Q: The target is the molybdopterin synthase sulfur carrier subunit from the Asgard group: MTIKIEFRGPLESHGIQTTYHVDVQTRRRVRDVLDGLLQQNGGLEEIFSNLRTIEQNTMILLNEKDVTLFDGLDTKIEDGDNLLVLPLVHGG

The starting nanobody, numbered sequentially along its chain, is: QVQLQESGGGLVQPGGSLRLSCAASGSGFSRYALGWYRQPPGKQREWVATIIPNGDRFYADSVKGRFAISRDNAKNTVYLQMNDLKPEDTAVYYCNARRRKTESWGQGTQVTVSS

Predicted complex (target, then binder):
């Protein structure tokens, strides 16, 4: 199972990779994929710190659907999904 | 916290235009990500557009090229210009403001596109 994850905002300005393609062996939730990326990518962890900071400071769209309208980070992902992570508050 | 109130909804014929406004009260408007969502009859609320504090704008594929989100921080207002409206755009449109743990919703404004 392969999904695409895009980050906008601080990663690009820090020269860090913004797009990831992730292979997932079993049905997973959004939190599982994001947590795995943070653990495997020190650059991401430097910008976002942890999953709670991502949840509080970003808007997460699964196939253009805001996860807060569903199960939040517990929203299940499927093969071919596109996850977009947008900053909410870093403009001020 | 901000409080949100939408206006500008109404009945319009296919191909027509409407401009929705969402006035915010409270402090810190310029630091919020602002969005428009809609709930079509009998369906779940879906995302339409977002404008974040740095001015970047994002749209759902179904409205890209027809809708434009904008903000005026001096007036504490976010707008949705809707052009080339179609029957499938019929929905209650909600304004949303988000920052960290804080999220606010408006009460919604009805948009009906019917011949």

A: Every structure and binding outcome here comes from prediction, not measurement.

Q: What do the binder substitutions R31S and R100G do together?

A: Predicted binding is about level, so the starting design stays as the reference, the best so far on which each variant is built. Binder R100 gives up a hydrogen bond to target N57, and R31 a faint contact with target V89. Neither seems essential.

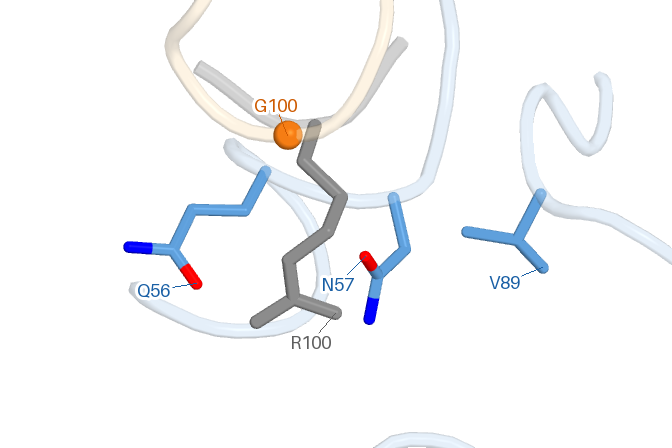
R100G is shown with target Q56, N57 and V89, with the old side chain gray, the new one orange and target residues blue. The close-ups each come from a single predicted structure, whose polar contacts are dashed; only those that persist from model to model count as bonds in the text.

Q: What about T50P?

A: It is expected to hurt. Binder T50, in CDR2, rests against target M59, and with proline there is no reliably modelled complex. Proline restricts the backbone and lacks an amide hydrogen, so it may distort this segment.

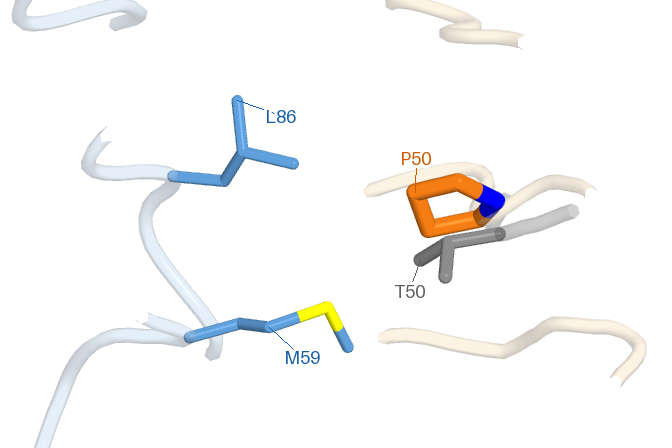
T50P is shown with target M59 and L86.

Q: And R31S with A33D?

A: That pair is a predicted loss, with no dependable binding arrangement. Binder A33, in CDR1, lies against target L88, where a charged aspartate would plausibly be unwelcome, although its effect is not isolated.

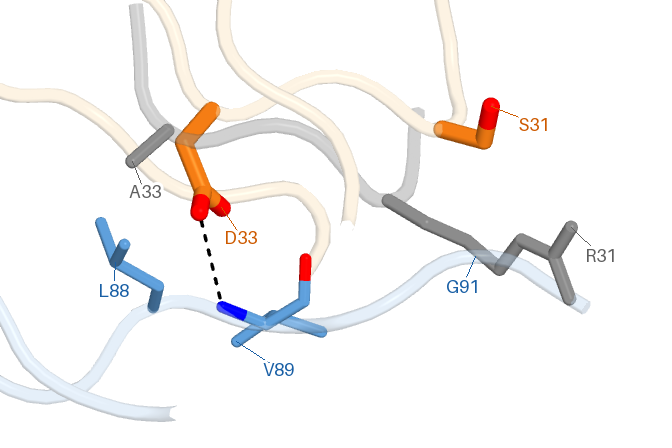
A33D and R31S appear with target L88, V89 and G91.

Q: How does K101R fare?

A: Little change is predicted, and it is not kept. Arginine preserves this CDR3 position's contact with target Q56, but also sits near the like charge of target R52.

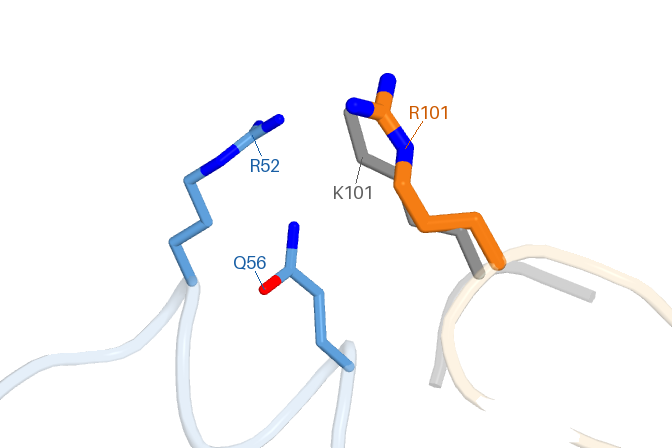
K101R is drawn with target R52 and Q56.

Q: What happens with F58E?

A: It brings a large predicted gain and becomes the reference. Binder F58, in CDR2, lies against target R8 and L86. Glutamate keeps both contacts and adds a salt bridge to R8, so matching that positive charge is the likely benefit.

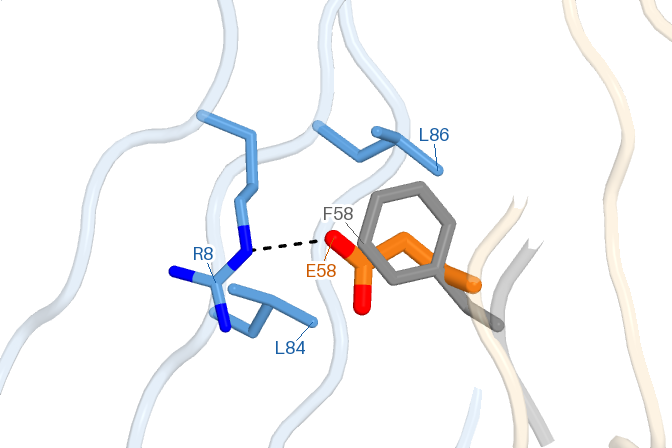
F58E is shown with target R8, L84 and L86.

Q: What does E58Y do at the same position?

A: A large loss is predicted. Tyrosine still reaches target R8 and L86, but cannot form the salt bridge. A new contact between binder P53 and target V89 evidently does not compensate.

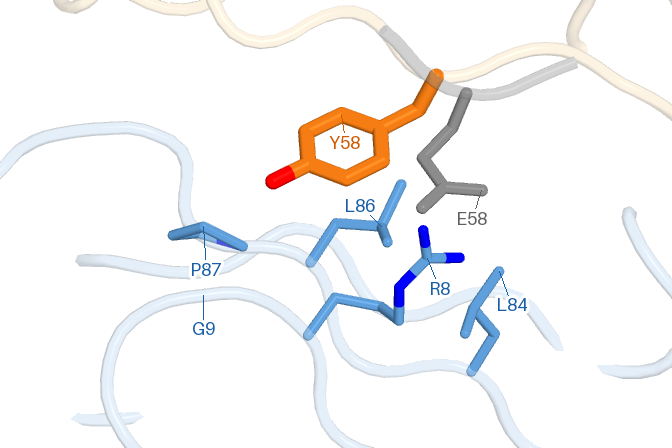
E58Y appears with target R8, G9, L84, L86 and P87.

Q: And next door, Y59F?

A: The prediction hardly moves, and the reference stands. Either ring only grazes target E64, which suggests that the hydroxyl of binder Y59 contributes little.

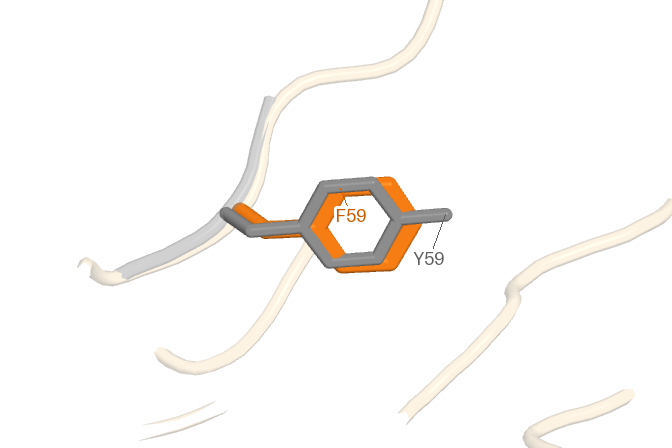
Y59F is shown with no target residue near enough to draw.

Q: What comes of A33V?

A: It is predicted to be roughly neutral, so alanine stays. Valine meets target L88 just as alanine does, and a slightly larger nonpolar group seems tolerated. Elsewhere, binder R100 gains contact with target Q56, while binder T50 loses target M59.

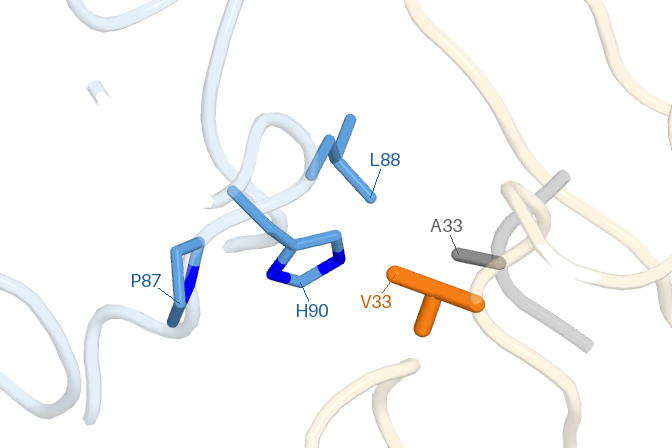
A33V is drawn with target P87, L88 and H90.

Q: How about A33F with Y59F?

A: Together they are expected to hurt. Binder F33 extends beyond target L88 to M59, L86 and P87, but binder N54 loses target H90 and binder R98 loses target L88. Since Y59F alone changes little, the bulky ring at 33 is the likely cause, perhaps by displacing its neighbours.

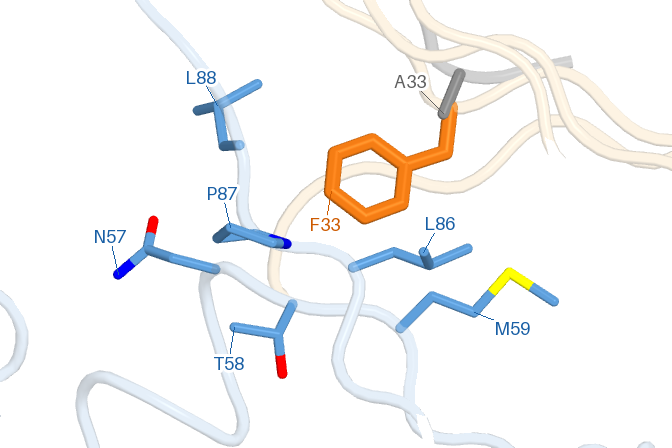
A33F is shown with target N57, T58, M59, L86, P87 and L88.

Q: What does T50M give?

A: A predicted loss. Methionine touches target M59 and L86, as threonine does in the reference. Binder W47 trades target E64 for L86, and binder K64 nears the like charge of target R8. The longer side chain may shift the fit, but its own contacts do not explain the result.

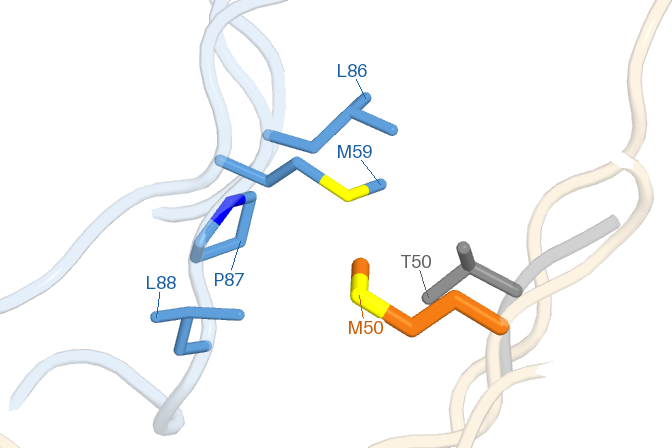
T50M appears with target M59, L86, P87 and L88.

Q: What if I52L is paired with R98I?

A: This is expected to hurt badly, and the binder can no longer be placed with confidence. In the reference, binder I52 sits against target L86 and P87, while R98, in CDR3, forms a salt bridge with target D66 and leans on L88. Isoleucine cannot supply that charge, though either substitution could be responsible.

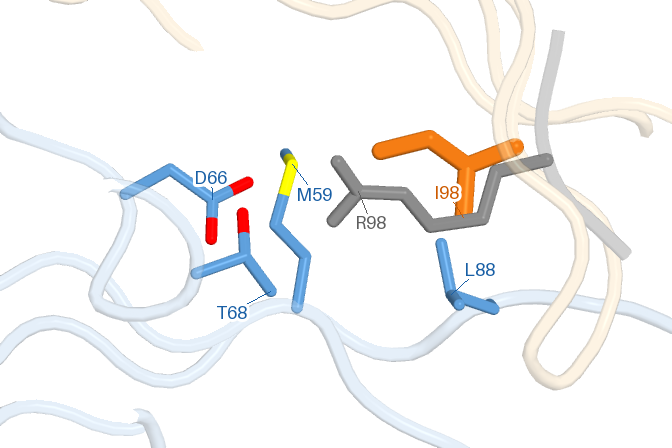
R98I is drawn with target M59, D66, T68 and L88.

Q: And R98K with R100L?

A: The predicted loss is large. Yet lysine keeps the bridge to target D66 and touches M59 and L88, while binder position 100 only brushes target Q56 and N57 before and after. The contacts offer no clear explanation.

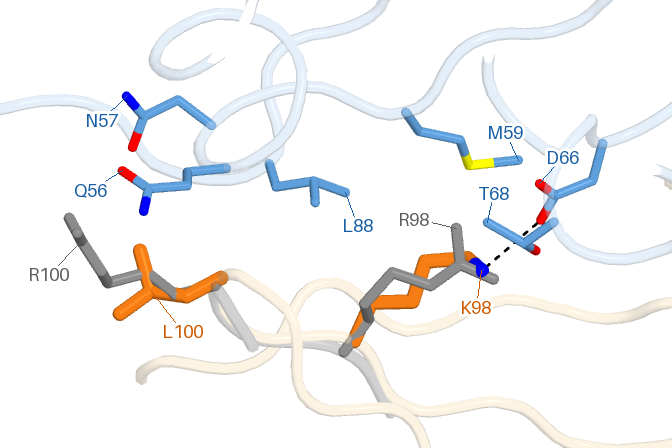
R98K and R100L are shown with target Q56, N57, M59, D66, T68 and L88.

Q: How do N54L and R98M fare?

A: They give a large predicted loss and no trustworthy complex. Methionine cannot replace the salt bridge from binder R98 to target D66, and leucine replaces the polar N54 that meets target H90. Their shares cannot be separated.

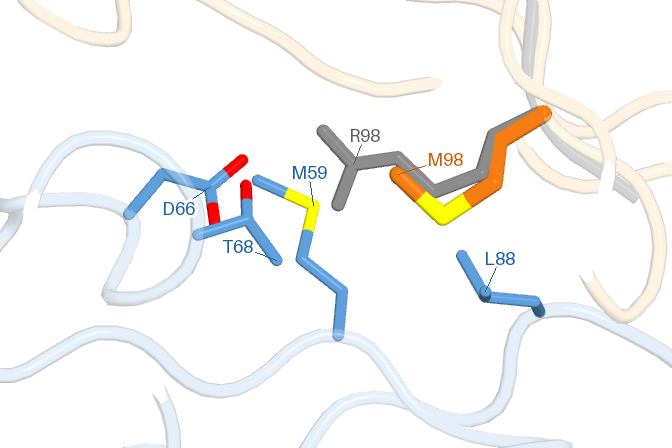
R98M, with the variant laid onto the reference's pose, appears with target M59, D66, T68 and L88.

Q: What about R31S with E58F?

A: This variant is expected to hurt greatly. Binder position 31 has no stable target contact either way. Phenylalanine covers target R8, L86 and P87 but forfeits the salt bridge, the probable cause given the effect of F58E alone. Contacts also shift around binder W47, which gains a backbone hydrogen bond to target E64.

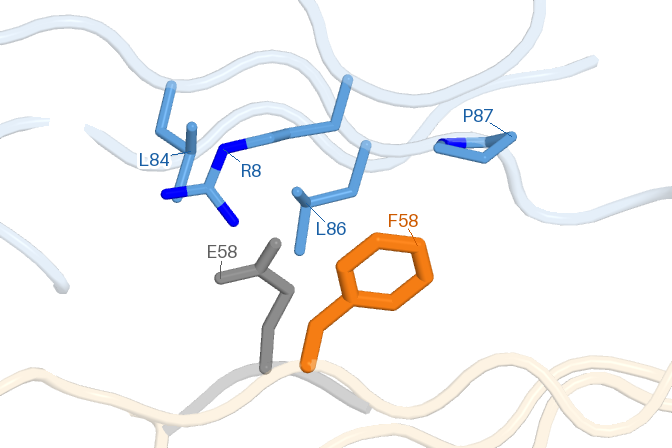
E58F is shown with target R8, L84, L86 and P87.

Q: And I52D with N54H?

A: A large loss is predicted, and the binder's placement becomes uncertain. Aspartate would put a charge where binder I52 meets the nonpolar target L86 and P87. That is plausibly costly, but changing binder N54 beside target H90 may also matter.

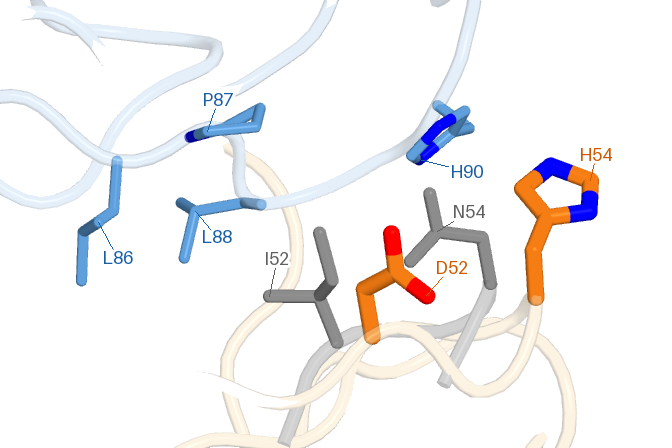
I52D and N54H are drawn with target L86, P87, L88 and H90.

Q: What do D56H and E103N do?

A: They are expected to help, and both join E58 in the reference. Binder D56, in CDR2, has no lasting target contact, whereas histidine settles against target G9. Position 103, in CDR3, only skims target T68 either way. A ring may suit the exposed backbone at glycine, but both substitutions also remove a negative charge, and neither is tested alone.

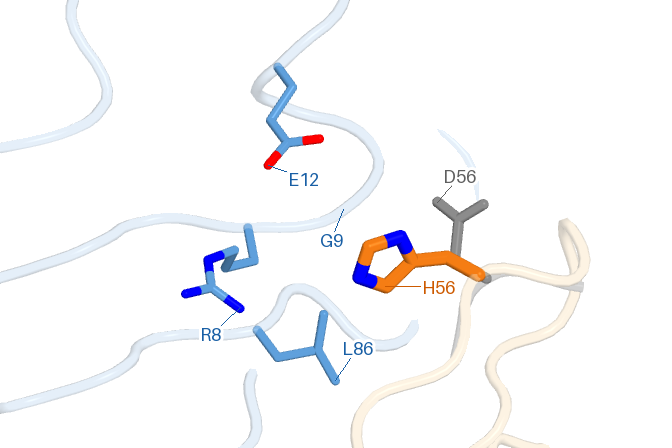
D56H appears with target R8, G9, E12 and L86.

Q: How does P53Y with R100G turn out?

A: It is a predicted gain, and the reference takes on both. Binder P53 only grazes target L88 and H90, while tyrosine lies against L88, V89 and H90, although binder N54 loses its H90 contact. Position 100 remains at the fringe of target Q56 and N57. The broad ring may cover this target loop better, but a contribution from glycine cannot be excluded.

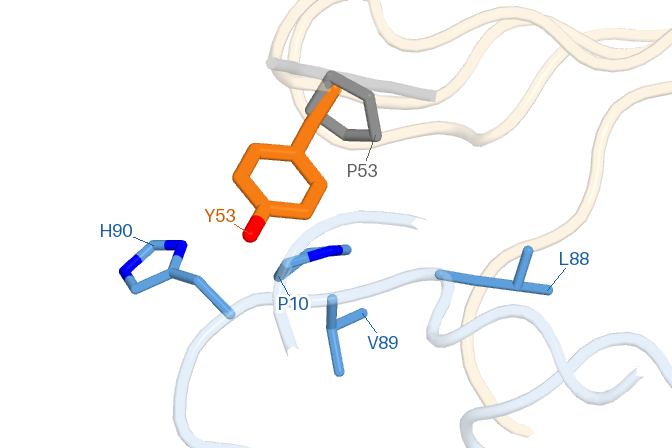
P53Y is shown with target P10, L88, V89 and H90.

Q: And Y53R with G100L?

A: That combination is expected to hurt. Arginine keeps only a faint touch on target L88, giving up the ring's broader contact, and leucine at 100 adds no new partner. Binder R98 gains a hydrogen bond to target T68 but leaves M59. Poorer coverage of the loop is a reasonable inference, though the substitutions are not separated.

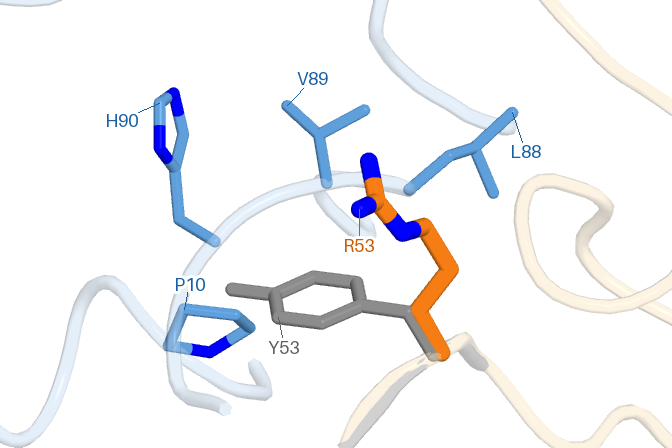
Y53R is drawn with target P10, L88, V89 and H90.

Q: Which design is best overall?

A: The one carrying P53Y, D56H, F58E, R100G and E103N, a large predicted gain over the start with a confidently modelled interface. Its sequence is: QVQLQESGGGLVQPGGSLRLSCAASGSGFSRYALGWYRQPPGKQREWVATIIYNGHREYADSVKGRFAISRDNAKNTVYLQMNDLKPEDTAVYYCNARRGKTNSWGQGTQVTVSS

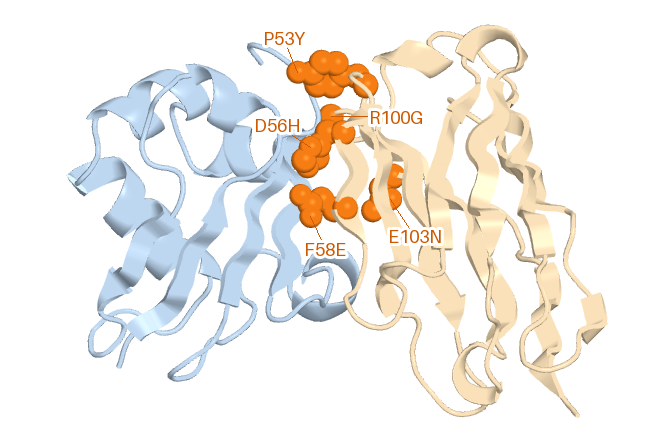
The whole final complex shows the target in pale blue and the binder in pale orange, with side chains that differ from the start as orange spheres.

Q: What does this target want from a binder?

A: Most clearly, the predictions favor glutamate at binder position 58, pairing with target R8. They also favor keeping R98 opposite target D66: every variant replacing it is a large predicted loss, even with lysine, though each carries a second substitution.

For the nonpolar patch around target M59, L86 and L88, they favor alanine or valine at binder 33, threonine at 50 and isoleucine at 52. Tyrosine at 53 against the target's L88 to H90 loop and histidine at 56 against target G9 each belong to a favored pair. The binder framework supplies further contacts, untested by substitution: Y37 with target D66 and L69, W47 with target M59, L61 and E64, and Q44, R45 and W105 around target L69 and F70.

The predictions argue against phenylalanine or tyrosine at binder 58, proline or methionine at 50 and a bulky ring at 33. Less certainly, they disfavor charged side chains at 33, 52 and 53, which face largely nonpolar parts of the target.